Side chains at the interface of a minibinder and a HEPN domain protein

A leucine sits at the very end of the target's chain, on a tail that joins several helices in forming the binding site. The target is a HEPN domain-containing protein from Nitrospirota, and its partner is a 78-residue minibinder. All the structures and binding effects described here are computed predictions, and none has been measured.

Target sequence: MTDEAIPKEIARALEVLGLTLPVTTEDLERAKRVQLYTWNPARYANLTNNPKKYMEAYKKAEEMTSLVEASYALLCAVLVPDDTPDNSSPL

Starting binder sequence: SNRARLLRSLIRLIRRIIRQFKRAKRELKRILKYEVPKIGSGMERFFAMRAYKRKIAMAQEIIDALKGILASLQRQLQ

Structure prediction before any mutation:
């Protein structure tokens, strides 16, 4: 794939993980780990005594966690070829 | 040409990956419909329901992204 042909979906996923090509499996795993720590919902429990603000932060953290996991799964599927049987779950 | 052969190979790979995520989504939906309601603890059932719904939505987002990539590759083949 040329640089001009990088699909926007791949570029978006890289942006979410804070990565640029080329990437290795280790880069993907490290980036996922960093982002999941950053958005860990439990960390927001210590930032406010306001229950409404806590719930808003918790929902944001869940949204970001889902985005990080989806970005990781997409990049792994496309950039890191896997010879596992078709019956294996990518999630 | 070698480029066209590469593109067709990538298209086959992306289609296979789409099938894998579609299969995963169907299994997650089955679990949500038939397995999660059998969880005895109401709290455990509630969190399981949220987790499976999130995974189903994530699978759909990935499928949609892969379809976009597939369309891009098909345009390059033309």
């Amino acid at each position: 794939m040329t640089d001009e042909a990088i699909p926007k979906e791949i570029a978006r996923a890289l942006e979410v993980l804070g990565l640029t090509l080329p990437v290795t499996t280790e880069d993907l795993e490290r980036a996922k780990r960093v982002q999941l720590y950053t958005w860990n919902p439990a960390r927001y429990a210590n930032l406010t005594n306001n229950p409404k603000k806590y719930m808003e932060a918790y929902k944001k953290a869940e949204e970001m966690t889902s985005l990080v996991e989806a970005s990781y799964a997409l990049l792994c599927a496309v950039l890191v070829p896997d010879d596992t049987p078709d019956n294996s779950s990518p999630l | 040409s070698n480029r066209a052969r590469l593109l067709r190979s990538l298209i086959r790979l992306i289609r296979r990956i789409i099938r894998q995520f579609k299969r995963a989504k169907r299994e997650l939906k089955r679990i949500l419909k038939y397995e999660v309601p059998k969880i005895g603890s109401g709290m455990e059932r509630f969190f399981a329901m949220r987790a499976y719904k999130r995974k189903i939505a994530m699978a759909q987002e990935i499928i949609d992204a892969l379809k976009g990539i597939l369309a891009s590759l098909q345009r390059q083949l033309q």

On the binder's first helix, I17, F21 and A24 meet a target patch made of A73, A77 and the tail residues P90 and L91. The second helix runs from R50, paired with the target's E62, to I69, which rests on the target's P7, E9 and I10. Each mutant is made from the best design so far, the incumbent, and compared with it.

E61I, on the second helix, is predicted to strengthen binding. Both glutamate and isoleucine only graze the target's A70, so the contacts do not explain the gain. Possibly a nonpolar side chain is easier to accommodate beside that alanine than a charge that needs water around it. This mutant becomes the incumbent.

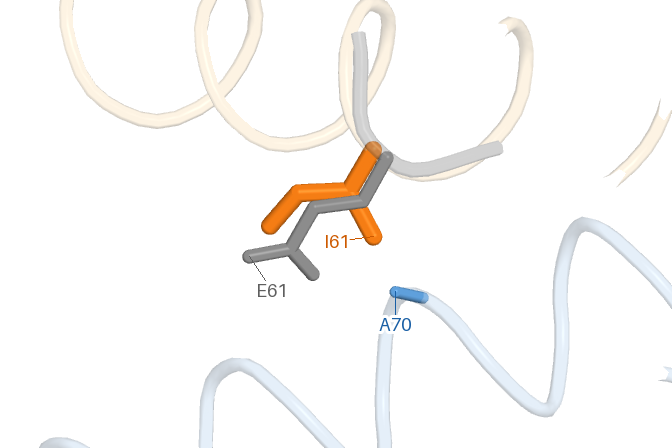
E61I beside the target's A70, with the old side chain in gray, the new one in orange and the target in blue. Each close-up shows one of several predicted models, with close polar atoms joined by dashes; the text counts only contacts that most of the models share.

I62F, one position along, is far inferior by the score. The isoleucine rests against the target's A70, whereas the phenylalanine mutant cannot be placed reliably. An alanine lets a neighbouring helix come close, which may leave too little room for a rigid ring.

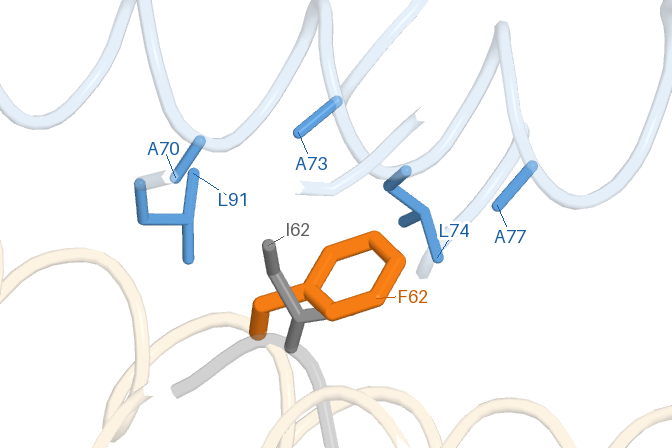
I62F with the target's A70, A73, L74, A77 and L91.

R54Y, also on the second helix, underperforms in silico. In the incumbent, the arginine forms a hydrogen bond to the target's S66 and a salt bridge with its E69. Tyrosine leaves the binding geometry uncertain, but it cannot supply the positive charge, a plausible reason for the loss.

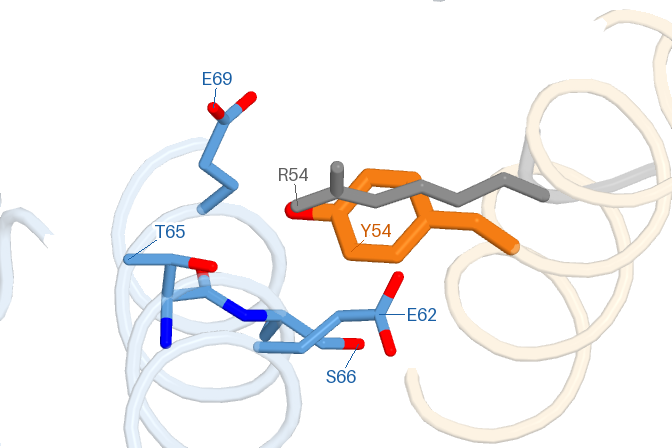
R54Y with the target's E62, T65, S66 and E69.

With I69V, toward the end of the second helix, predicted affinity decreases. The isoleucine lies against the target's P7, E9 and I10, and no dependable arrangement emerges for the mutant. Valine is similarly branched but one carbon smaller, suggesting that reach matters here.

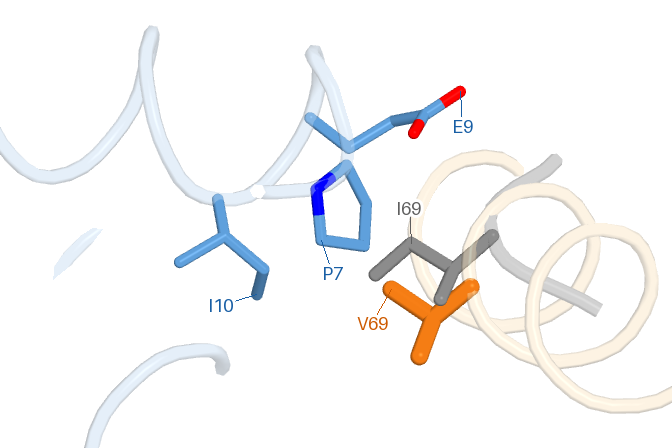
I69V near the target's P7, E9 and I10.

F21Y, on the first helix, is predicted to be deleterious. The phenylalanine sits among the target's A73, A77, P90 and L91, all nonpolar. The mutant's placement is unclear, though tyrosine's added hydroxyl would probably struggle to find a hydrogen-bond partner among those side chains.

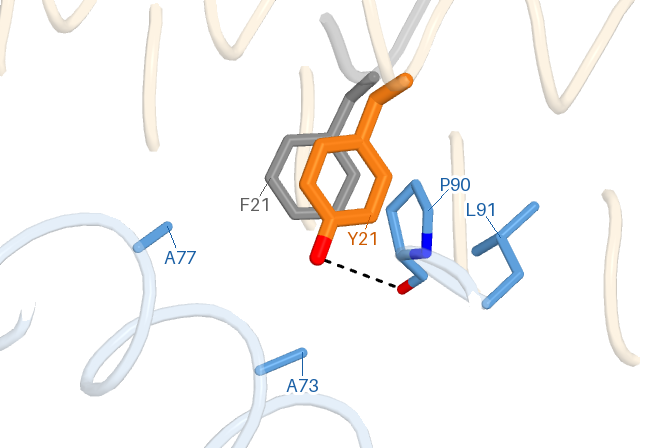
F21Y with the target's A73, A77, P90 and L91.

Q20V, at the neighbouring position, is inferior by the score. The glutamine only brushes the target's P90, and the mutant has no trustworthy docked structure, so contacts offer little explanation. Valine's lower preference for helices could contribute.

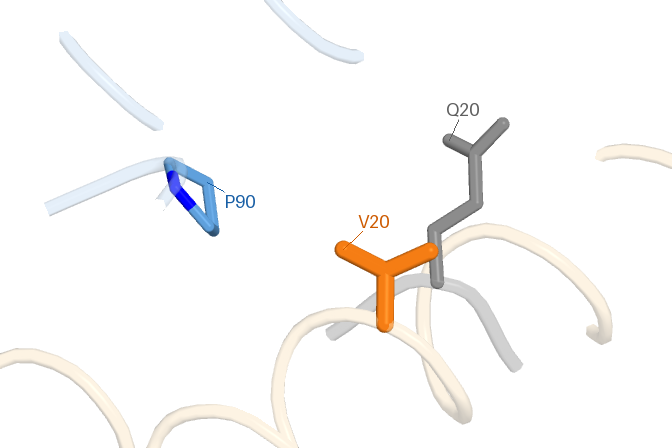
Q20V next to the target's P90.

R54T is predicted to weaken binding. Arginine's hydrogen bond to the target's S66 and salt bridge with its E69 give way to glancing contact with the target's E62 and S66. Taken with the tyrosine result, this suggests that a hydroxyl cannot stand in for a long, positive side chain on this acidic stretch.

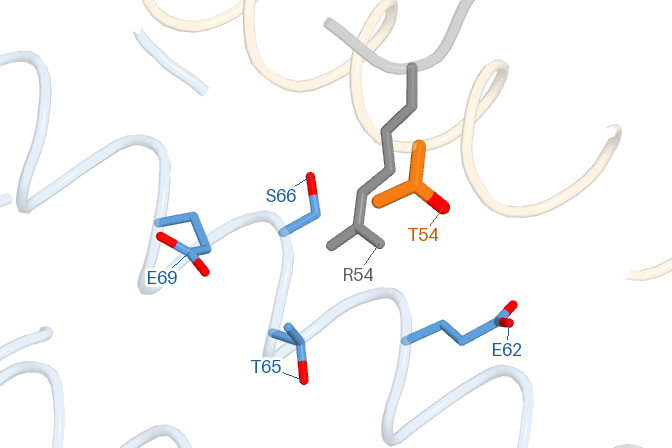
R54T with the target's E62, T65, S66 and E69.

L66F, on the second helix, underperforms by a wide margin in silico. The leucine meets the target's L74, while the mutant finds no well-defined position. Both side chains are hydrophobic, so the likelier problem is the size and flat shape of the ring.

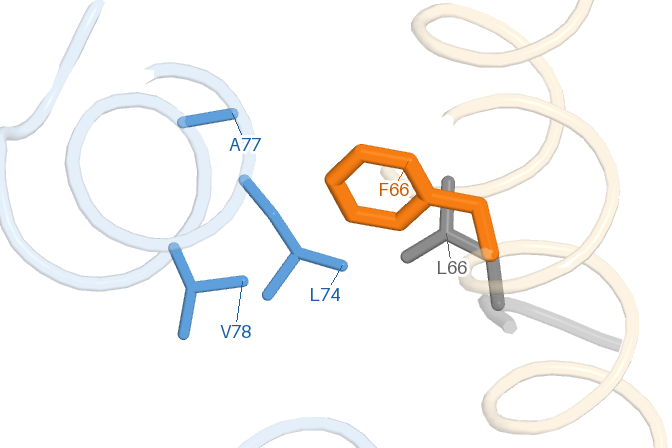
L66F near the target's L74, A77 and V78.

With A65K, just before it in the helix, predicted affinity decreases. The alanine sits against the target's E9. Lysine could in principle pair with that glutamate, but the modelled complex is too uncertain to show such a bond. The spot may be too tight for a long side chain.

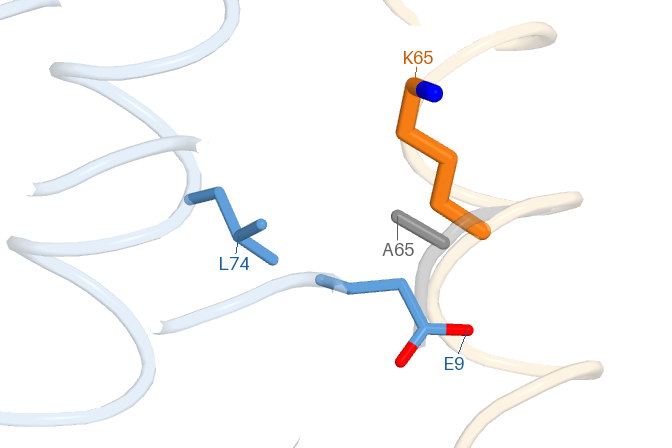
A65K with the target's E9 and L74.

A59L, midway along the second helix, is inferior by the score. The alanine makes only faint contact with the target's terminal L91, and the leucine mutant cannot be positioned with confidence. The extra bulk may crowd the target's tail or the binder's own helices.

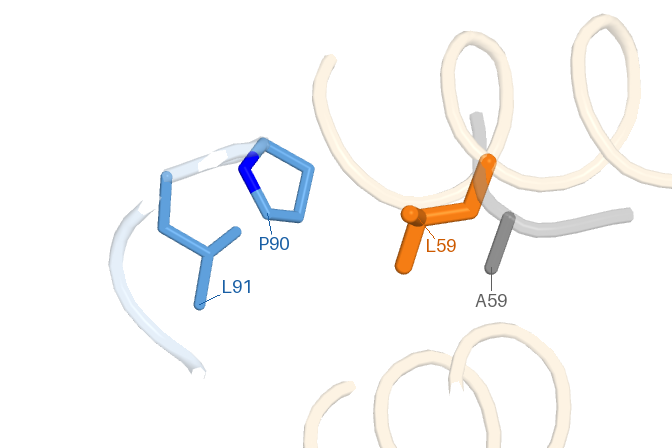
A59L beside the target's P90 and L91.

F21H is predicted to weaken binding greatly. Phenylalanine's contacts with the target's A73, A77, P90 and L91 have no reliable counterpart in the mutant. Histidine keeps a ring, but a smaller and more polar one, which probably suits this oily patch poorly.

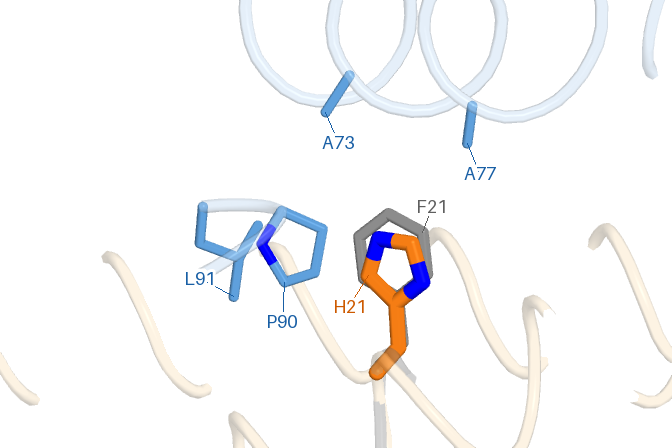
F21H laid onto the earlier design's pose, with the target's A73, A77, P90 and L91.

F21D is predicted to be strongly deleterious. It removes the ring from the same patch, and no convincing complex results. Aspartate would leave space unfilled and put a charge among nonpolar groups. Along with tyrosine and histidine, it points to a need for a large, wholly nonpolar side chain.

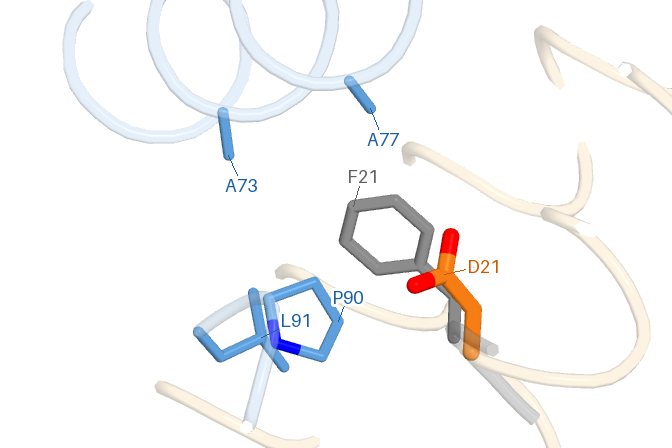
F21D laid onto the earlier design's pose, with the target's A73, A77, P90 and L91.

I17K, on the first helix, far outperforms the incumbent in silico. Lysine keeps isoleucine's contact with the target's A77 and adds a salt bridge to D82 in the target's tail. Elsewhere, the binder's I14 comes to rest on the target's V78. Lysine seems to do two jobs, covering the alanine with its hydrocarbon stem while its charged tip reaches the aspartate. The new incumbent carries E61I and I17K.

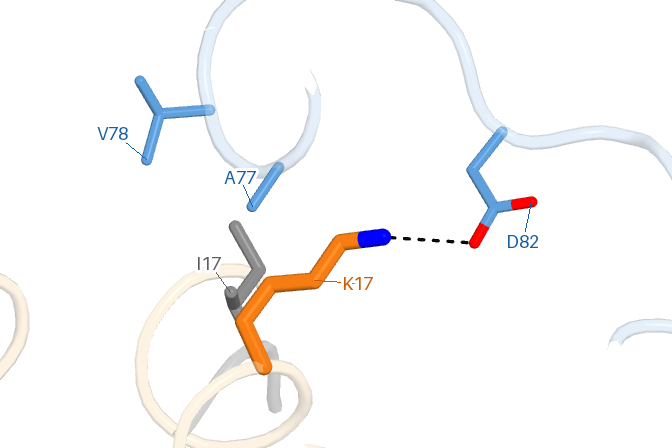
I17K with the target's A77, V78 and D82.

Q20E is predicted to be roughly neutral. Glutamine skims the target's D82 and P90, and glutamate skims only P90. A swap that preserves size and shape apparently matters little at this edge of the interface, and the incumbent keeps its glutamine.

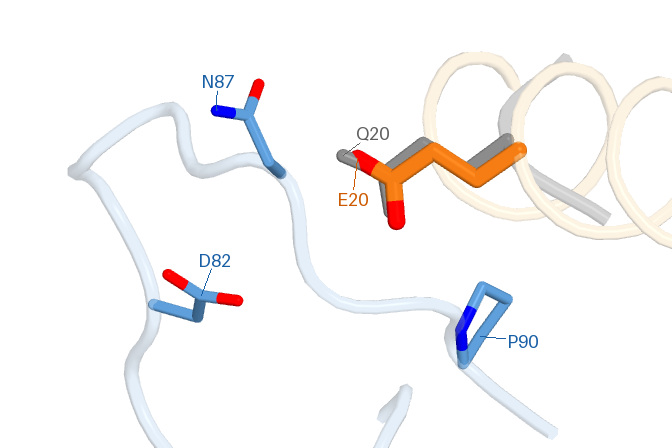
Q20E near the target's D82, N87 and P90.

With M58A, on the second helix, predicted affinity increases. Methionine lies against the target's E69 and A70, and alanine against its S66 and A70. The binder's F21 regains contact with the target's A73, and its R54 gains packing and a salt bridge with the target's E62, although its I14 loses the target's V78. The smaller side chain may let the helices settle together more comfortably. M58A joins the incumbent.

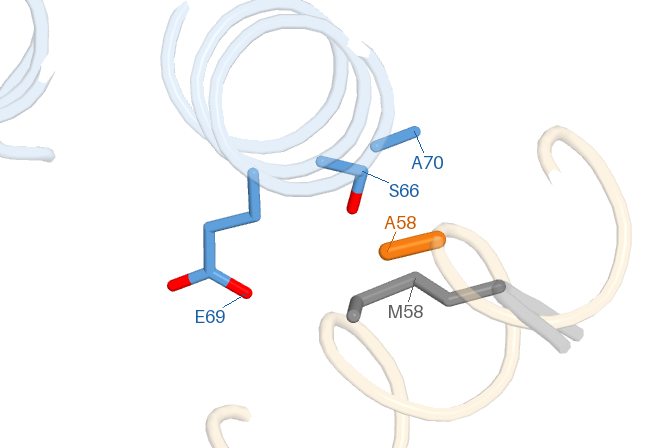
M58A with the target's S66, E69 and A70.

I61V is far inferior by the score. In this incumbent, the isoleucine presses on the target's S66 and A70, whereas valine holds no consistent contact. The binder's R54 also loses its packing against the target's E62 and T65 and its backbone hydrogen bond with S66. Isoleucine's extra carbon may help seat this whole stretch of helix.

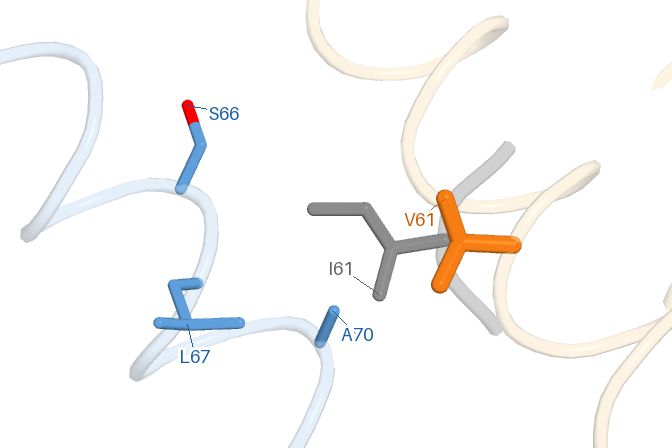
I61V beside the target's S66, L67 and A70.

I69A underperforms severely in silico. The isoleucine touches the target's E9 and I10, and with alanine the binder's placement becomes doubtful. The loss is larger than with valine in an earlier incumbent, consistent with a position that needs enough hydrocarbon to reach the target.

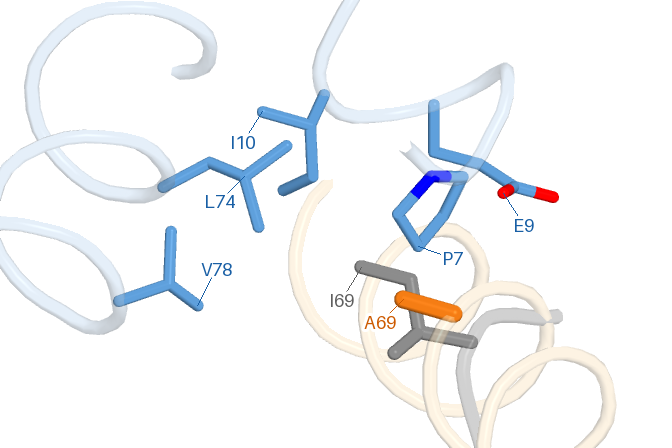
I69A with the target's P7, E9, I10, L74 and V78.

With R50H, early in the second helix, predicted affinity decreases sharply. Arginine forms a salt bridge with the target's E62, which histidine scarcely reaches, and the binder's I61 also loses contact with the target's S66. Histidine is shorter and mostly uncharged at neutral pH, so it probably cannot secure this end of the interface.

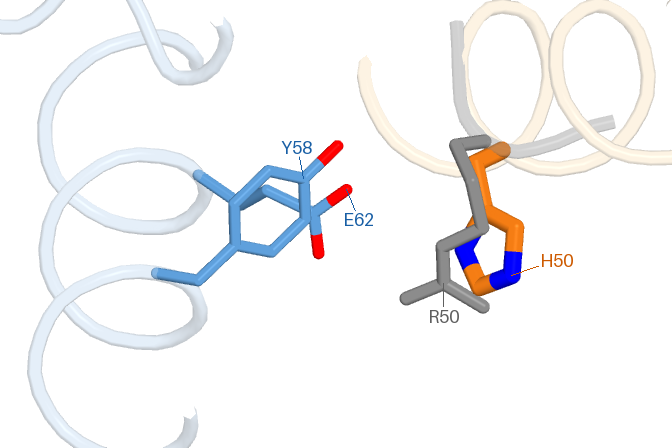
R50H near the target's Y58 and E62.

The best design overall combines E61I, I17K and M58A. It is far superior to the start by the score, and its interface is predicted with confidence.

Final binder sequence: SNRARLLRSLIRLIRRKIRQFKRAKRELKRILKYEVPKIGSGMERFFAMRAYKRKIAAAQIIIDALKGILASLQRQLQ

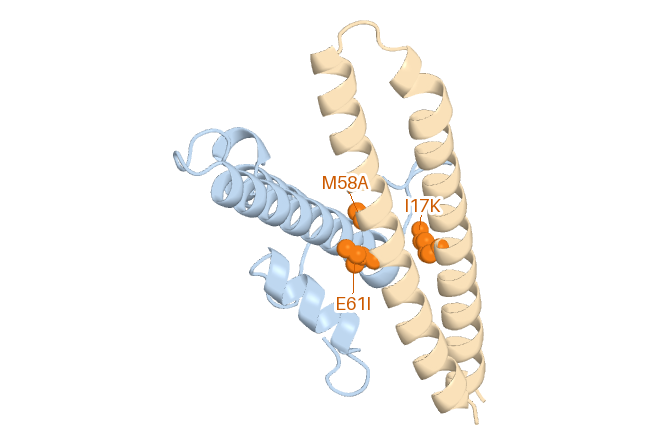
The whole final complex, with the target in pale blue, the binder in pale orange and the side chains that differ from the start as orange spheres.

Against this target, the predictions favor a closely fitted nonpolar centre flanked by long, positive side chains. On the binder's first helix, that means phenylalanine at 21 for the target's A73, A77, P90 and L91, and lysine at 17 to cover its A77 and pair with its D82. On the second helix, it means arginines at 50 and 54 facing the target's E62. Further along, the predictions prefer alanine at binder positions 58, 59 and 65, isoleucine at 61, 62 and 69, and leucine at 66.

The changes to avoid in the binder, by these same predictions, are polar groups at 21, valine at 20, aromatic bulk at 62 or 66, long side chains at the three alanine positions, trimming the isoleucine at 61 or 69, and giving up the positive charge at 50 or 54.